The surface that the binder covers on this ASCH domain-containing protein takes in the start of the target's chain, an exposed stretch rich in isoleucine and proline, and a neighboring helix bearing histidine and tryptophans. Several arginines lie around its edges. The binder is a helical miniprotein of 88 residues.

The target's sequence is MAIITFSLTRDELLSGQKTVTRRDWKPSHMANWQRWYDEGRHIHDAYDRIPIAGGSKIAEIRLTERPYWEALENMPKDDLQAEGGMADSLEQFYDLVGLPPSHEVAVVRFELVEAEVAVC

The binder starts as MKKKIKKLLYNLPPELYKVFKKAFINAMGSDTKETHEQFLSLKFDESAFDGLSKEEIEKILKEMKKDKLSKKSKKYLKKIEKEVEINN

Modelled complex:
């Protein structure tokens, strides 16, 4: 199991609303996640913070497809809600991530498998 | 503002990278193949350092300072501490 953090969208992950995350990964890091997926390792641990900062496991997630590259400008509008609803428009989302629309990011799609902590 | 602190934590010099990895494995409670892979999954994801509070950054630095550090590494950690005070 790998670890991935959801420090800004913790509650949206735990509610099951968040089913996609966009990450500005280097190619070598994407290659690791793609290799793990290709090996059948689809279940990973979600943390609220990195462990050395006192973070803890808050959930397990299952990747629903192989991570892929996508320019931010090609982001579907429906993903605004699936990212956690932190932005009301694509333009606001680009401002939040601090990247130009032409920038390719890693797209990771998943579903909540088990929450370690209750939300609400 | 926090972008600068995030970049400093993401781009640790070699000695501090090793110290950070050791602190991570200690925080996970075991030194296994799995915990080393978990380290890789976090360390090369810059967003792992998103949303850290002043207290959380200070905890990271405290854990890293448990090791004996070179003068150069101590200066690097002080640079991070200085940025935390400026941006809080």
């Amino acid at each position: 199991m790998a670890i991935i953090t959801f420090s800004l969208t913790r509650d949206e992950l735990l509610s099951g609303q968040k089913t996609v995350t966009r990450r500005d990964w280097k190619p070598s890091h994407m290659a690791n996640w793609q290799r793990w997926y290709d090996e059948g390792r689809h279940i990973h641990d979600a943390y609220d913070r990195i462990p050395i900062a006192g973070g803890s496991k808050i959930a397990e997630i299952r990747l629903t497809e192989r991570p892929y590259w996508e320019a931010l400008e090609n982001m579907p509008k429906d993903d605004l809600q699936a990212e956690g609803g932190m932005a009301d428009s694509l333009e606001q989302f680009y401002d939040l991530v601090g990247l130009p629309p032409s920038h390719e990011v890693a797209v990771v799609r998943f579903e909540l498998v088990e929450a370690e902590v209750a939300v609400c | 503002m926090k972008k600068k602190i995030k970049k400093l934590l993401y781009n640790l010099p070699p000695e501090l990278y090793k110290v950070f990895k050791k602190a991570f494995i200690n925080a996970m409670g075991s030194d296994t193949k799995e915990t080393h892979e978990q380290f890789l999954s976090l360390k090369f994801d810059e967003s792992a350092f998103d949303g850290l509070s002043k207290e959380e950054i200070e905890k990271i630095l405290k854990e890293m300072k448990k090791d004996k550090l070179s003068k150069k590494s101590k200066k690097y950690l002080k640079k991070i501490e200085k940025e935390v005070e400026i941006n809080n």

Every structure and every verdict on binding here comes from computational prediction, with nothing measured. Each design makes one change to the template, meaning the best design so far, and is compared with it.

What happens with M28→A, in the binder's second helix, where methionine rests against the target's I3 and P51? The design ranks worse. Alanine makes no lasting contact, the binder's A27 slips from the target's P51 to I52, and the binder's K59 leaves the target's A53. A methyl group is probably too short to reach the nonpolar surface that methionine covers.

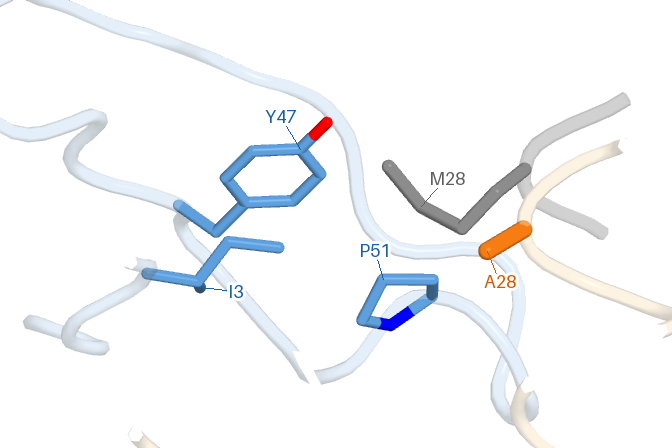
M28→A beside the target's I3, Y47 and P51, with the old side chain in gray, the new one in orange and target residues in blue. In every panel, a dashed line is a polar contact in that particular model; the text follows the consensus of the predictions, so the two can differ.

How does K59→W fare in the fourth helix, where lysine lies against the target's A53 and G54? By the model, this design is less likely to bind. Tryptophan only grazes the target's I52, and the binder's E63 loses its contact with that residue. A flexible lysine may lie along these small residues more easily than a rigid ring can.

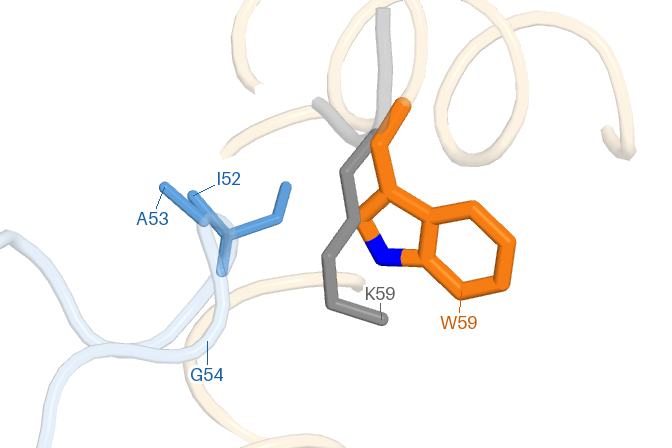
K59→W with the target's I52, A53 and G54.

The binder's D45, in the loop after the third helix, forms a salt bridge with the target's R23 and both hydrogen-bonds to and packs against W25. What does D45→N do? It is computed to be highly unfavorable, and no reliable placement of the binder emerges. Asparagine keeps the size of aspartate but lacks its charge, which suggests that the pairing with arginine matters.

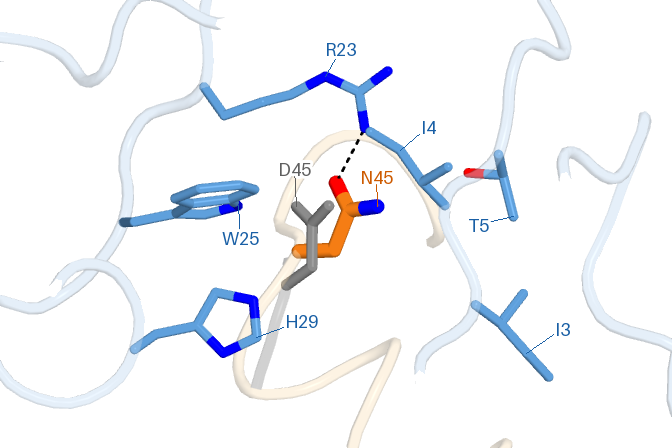
D45→N among target residues including R23, W25 and H29.

What of F24→Q, where the second helix sets a phenylalanine against the target's P51? This design ranks far worse, and the model cannot settle on a bound arrangement. Aromatic faces pack well on proline rings. A polar amide likely makes a poor substitute, and may also weaken the binder's own packing.

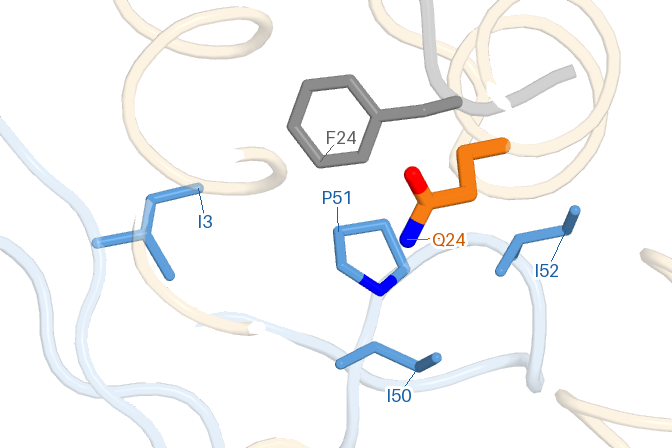
F24→Q laid onto the template's pose, near the target's I3, I50, P51 and I52.

The binder's P13 sits in a loop and has no lasting contact with the target. What follows from P13→E? Binding becomes much less likely, by the model. Glutamate makes no steady contact either, but the whole binder shifts. Its F20 and A23 leave the target's I52 and its F24 leaves P51, while its K3 and Y10 hydrogen-bond to the backbone of the target's D95 and D24, respectively. Proline restricts the backbone, so it may help hold the helices in position.

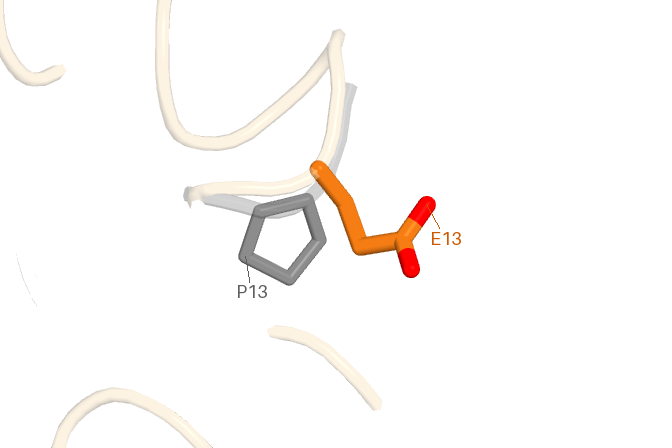
P13→E with the old binder laid onto the new pose and no target residue near enough to draw.

In the third helix, the binder's Q38 hydrogen-bonds to the backbone of the target's M1 and packs against I3. How does Q38→R turn out? The change is computed to be strongly unfavorable, leaving the binder without a dependable pose. Arginine can donate hydrogen bonds too, but its extra bulk may fit poorly beside the start of the target's chain.

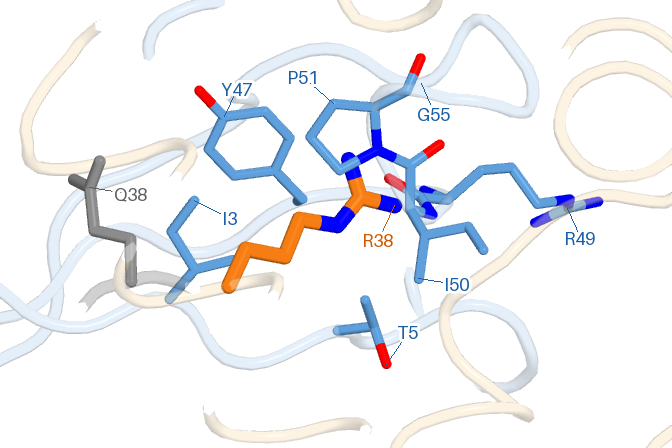
Q38→R laid onto the template's pose, near target residues including I3, Y47 and P51.

What comes of I60→L, in the fourth helix, where isoleucine touches the target's I52 and A53? The design ranks worse. Leucine keeps the contact with I52 but gives up A53. The two side chains are the same size and similarly greasy, so the position of the branch probably decides the fit.

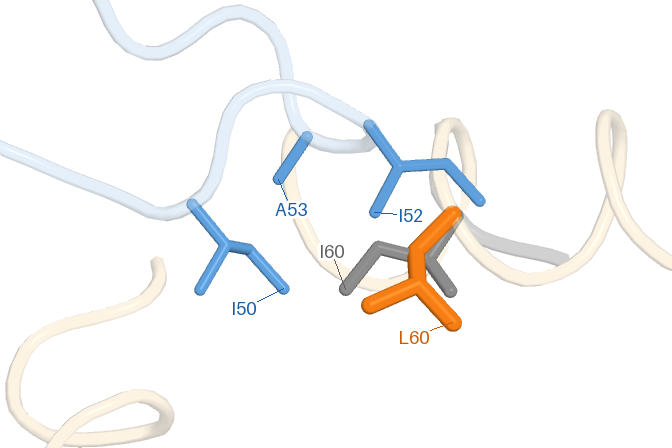
I60→L with the target's I50, I52 and A53.

The binder's L40, in the third helix, only brushes the target's H29. Where does L40→K lead? To a design that is far less likely to bind, by the model, and that cannot be placed with confidence. So faint a contact does not explain this. Leucine may support the binder's own fold in a way that charged lysine cannot.

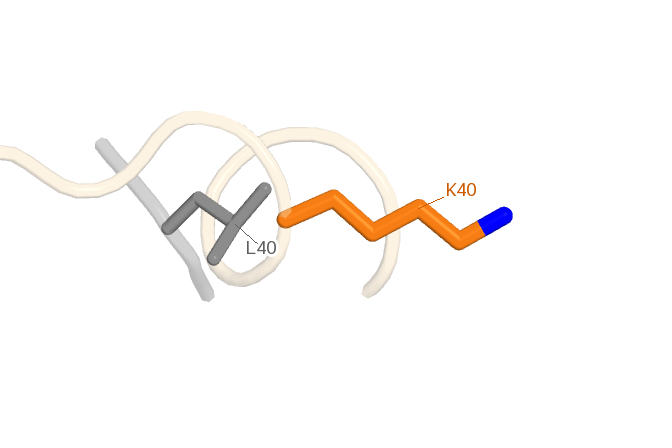
L40→K laid onto the template's pose, with no target residue near enough to draw.

What is the effect of A27→L, where a small side chain on the second helix meets the target's P51? It ranks far worse, with no trustworthy pose. Leucine offers more nonpolar surface, but its branched end may be awkward to fit against the proline.

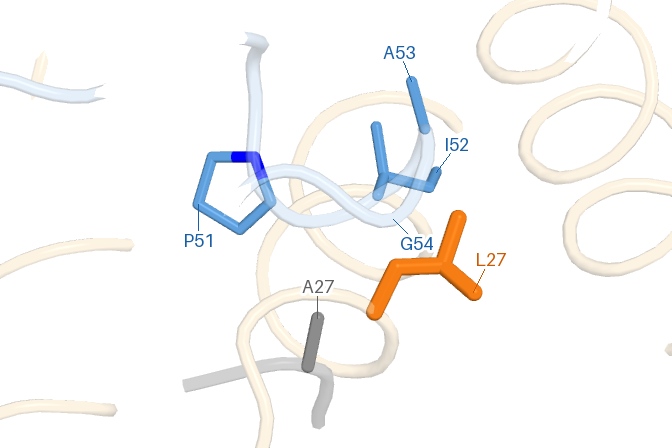
A27→L laid onto the template's pose, beside the target's P51, I52, A53 and G54.

And Q38→Y, replacing the glutamine that touches the target's I3 and hydrogen-bonds to the backbone of M1? The computed effect is very unfavorable. Tyrosine packs against the target's M1, A2 and I3 and hydrogen-bonds to the target's own D45, but the backbone bond to M1 is gone. New contacts need not add up to a better design. Together with arginine, this suggests that the site suits a side chain no bulkier than glutamine.

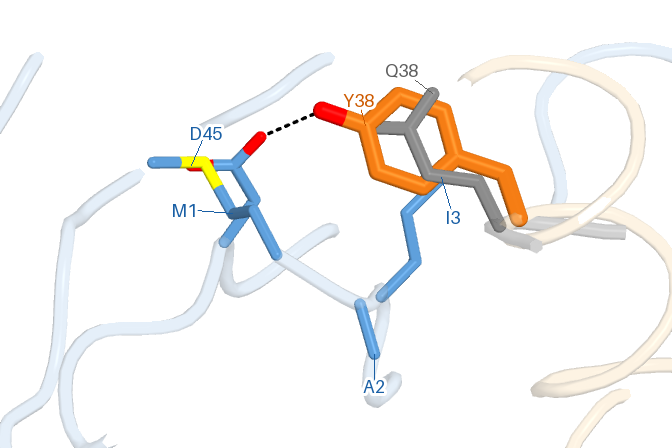
Q38→Y with the target's M1, A2, I3 and D45.

The binder's A48, in the loop after the third helix, lightly touches the target's T5 and I50. How does the design respond to A48→G? It ranks far worse, and its position on the target becomes uncertain. Little direct contact is at stake, but glycine frees the backbone and could loosen the loop that presents the binder's D45, S47 and F49.

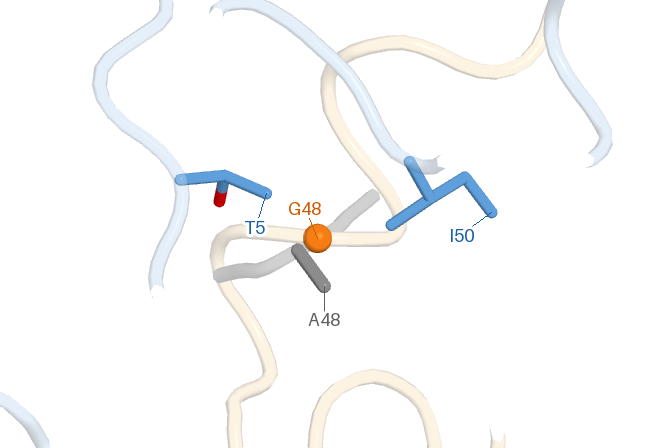
A48→G with the target's T5 and I50.

What about A27→V, again at the alanine that rests on the target's P51? By the model, the design is much less likely to bind, and no convincing pose appears. Valine branches right beside the backbone and is a poorer helix former than alanine. As with leucine, a branched shape may be the difficulty.

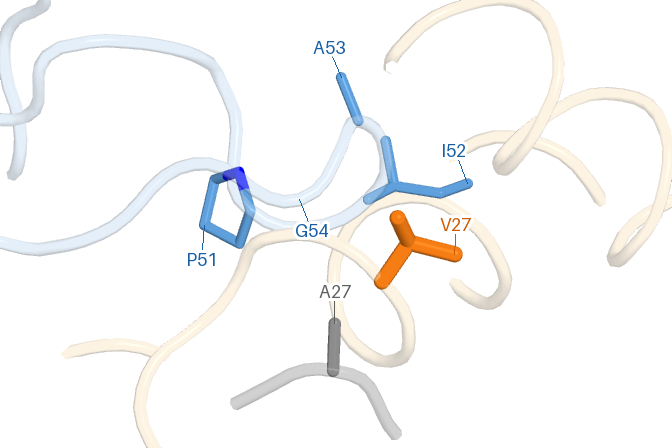
A27→V laid onto the template's pose, beside the target's P51, I52, A53 and G54.

In the third helix, the binder's L42 nestles against the target's I3, I50 and P51. What does L42→Y bring? The change is computed to be unfavorable. Tyrosine touches the same residues, so the contacts alone do not account for the result. One possibility is that its hydroxyl sits in nonpolar surroundings with no hydrogen-bond partner.

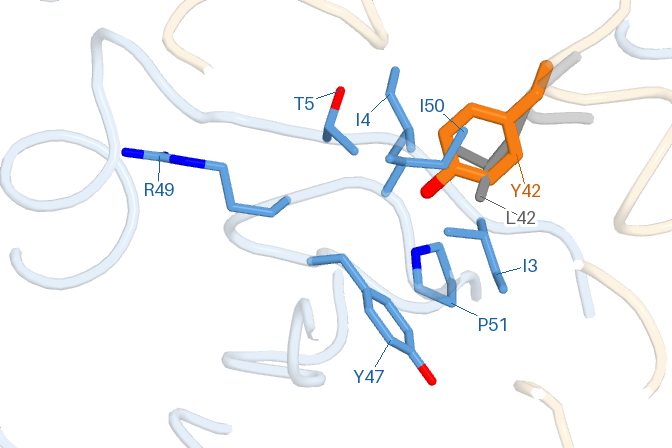
L42→Y among target residues including I3, I50 and P51.

The binder's S41, also in the third helix, packs against the target's A2 and W36 and hydrogen-bonds to the backbone of I3, while its own backbone bonds to H29. What happens with S41→N? The design ranks far worse, and the model finds no firm pose. Serine's short hydroxyl seems to suit a tight space, where a larger amide could hold the two backbones apart.

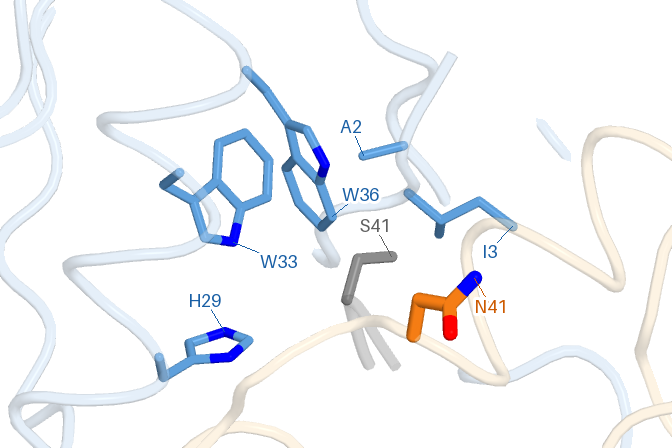
S41→N laid onto the template's pose, near the target's A2, I3, H29, W33 and W36.

How does A27→K do, at the alanine touching the target's P51? This design is more likely to bind, by the model, and replaces the starting design as the template. Lysine keeps the contact with P51. The binder's F24 gains the target's I52, while the binder's A23 loses I52 and its M28 loses I3. No salt bridge appears, so the contacts give no clear role to the charge. Unlike leucine and valine, lysine is unbranched, and it may lie along the proline with its tip in water.

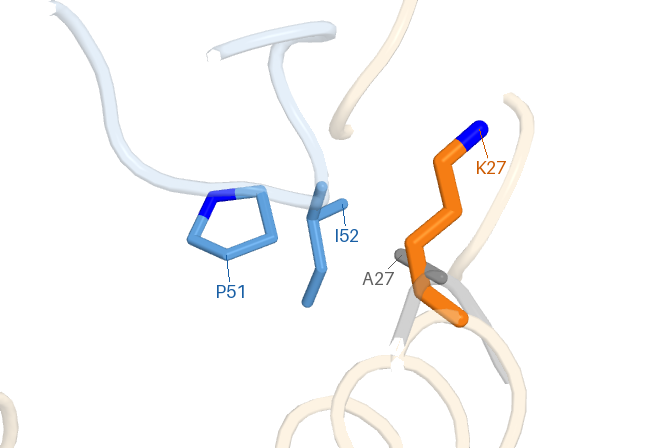
A27→K with the target's P51 and I52.

In the template carrying K27, the binder's L42 packs against the target's I3 and I50. What does L42→F do here? It ranks better and becomes the template. Phenylalanine packs against I50 but not I3. Elsewhere the binder's G51 gains a backbone hydrogen bond to the target's R49, and the binder's F20 leaves I50. A ring without a hydroxyl may suit this greasy spot and let the nearby loop settle. That would fit the tyrosine result, although tyrosine was tried on a different template.

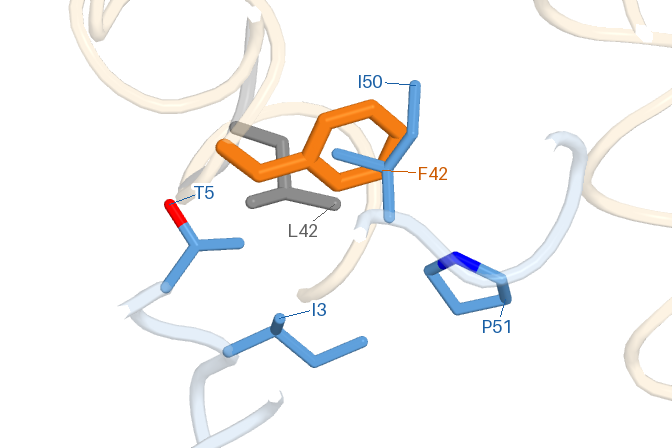
L42→F with the target's I3, T5, I50 and P51.

This design, carrying A27→K and L42→F, is the best overall. It ranks far better than the start, and its interface is predicted with confidence.

Its sequence is MKKKIKKLLYNLPPELYKVFKKAFINKMGSDTKETHEQFLSFKFDESAFDGLSKEEIEKILKEMKKDKLSKKSKKYLKKIEKEVEINN

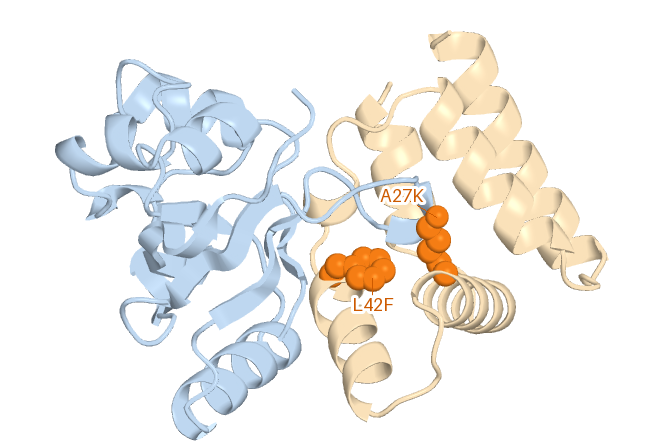
The final complex, with the target in pale blue, the binder in pale orange and the side chains that differ from the start as orange spheres.

So what does this target want from a binder? The predictions favor close nonpolar cover of the target's I3 and its stretch from I50 to A53. On the binder, that means an aromatic ring at 24, methionine's reach at 28, phenylalanine at 42 and isoleucine at 60, with unbranched lysines at 27 and 59. The binder's F20 and F49 add to this cover, though neither was varied.

Around that patch, the predictions favor well-fitted polar groups: a negative charge at binder position 45 for the target's R23, a small serine at 41 for the backbone of the target's I3, and glutamine at 38. Salt bridges from the binder's E37 and E56 to the target's R41 and R49 are also modelled, but untested.

The same predictions argue against branched side chains at binder position 27, extra bulk at 38, 41 or 59, and tyrosine at 42. They also favor keeping the binder's P13, L40 and A48, which make little or no contact with the target but may hold the interface in shape.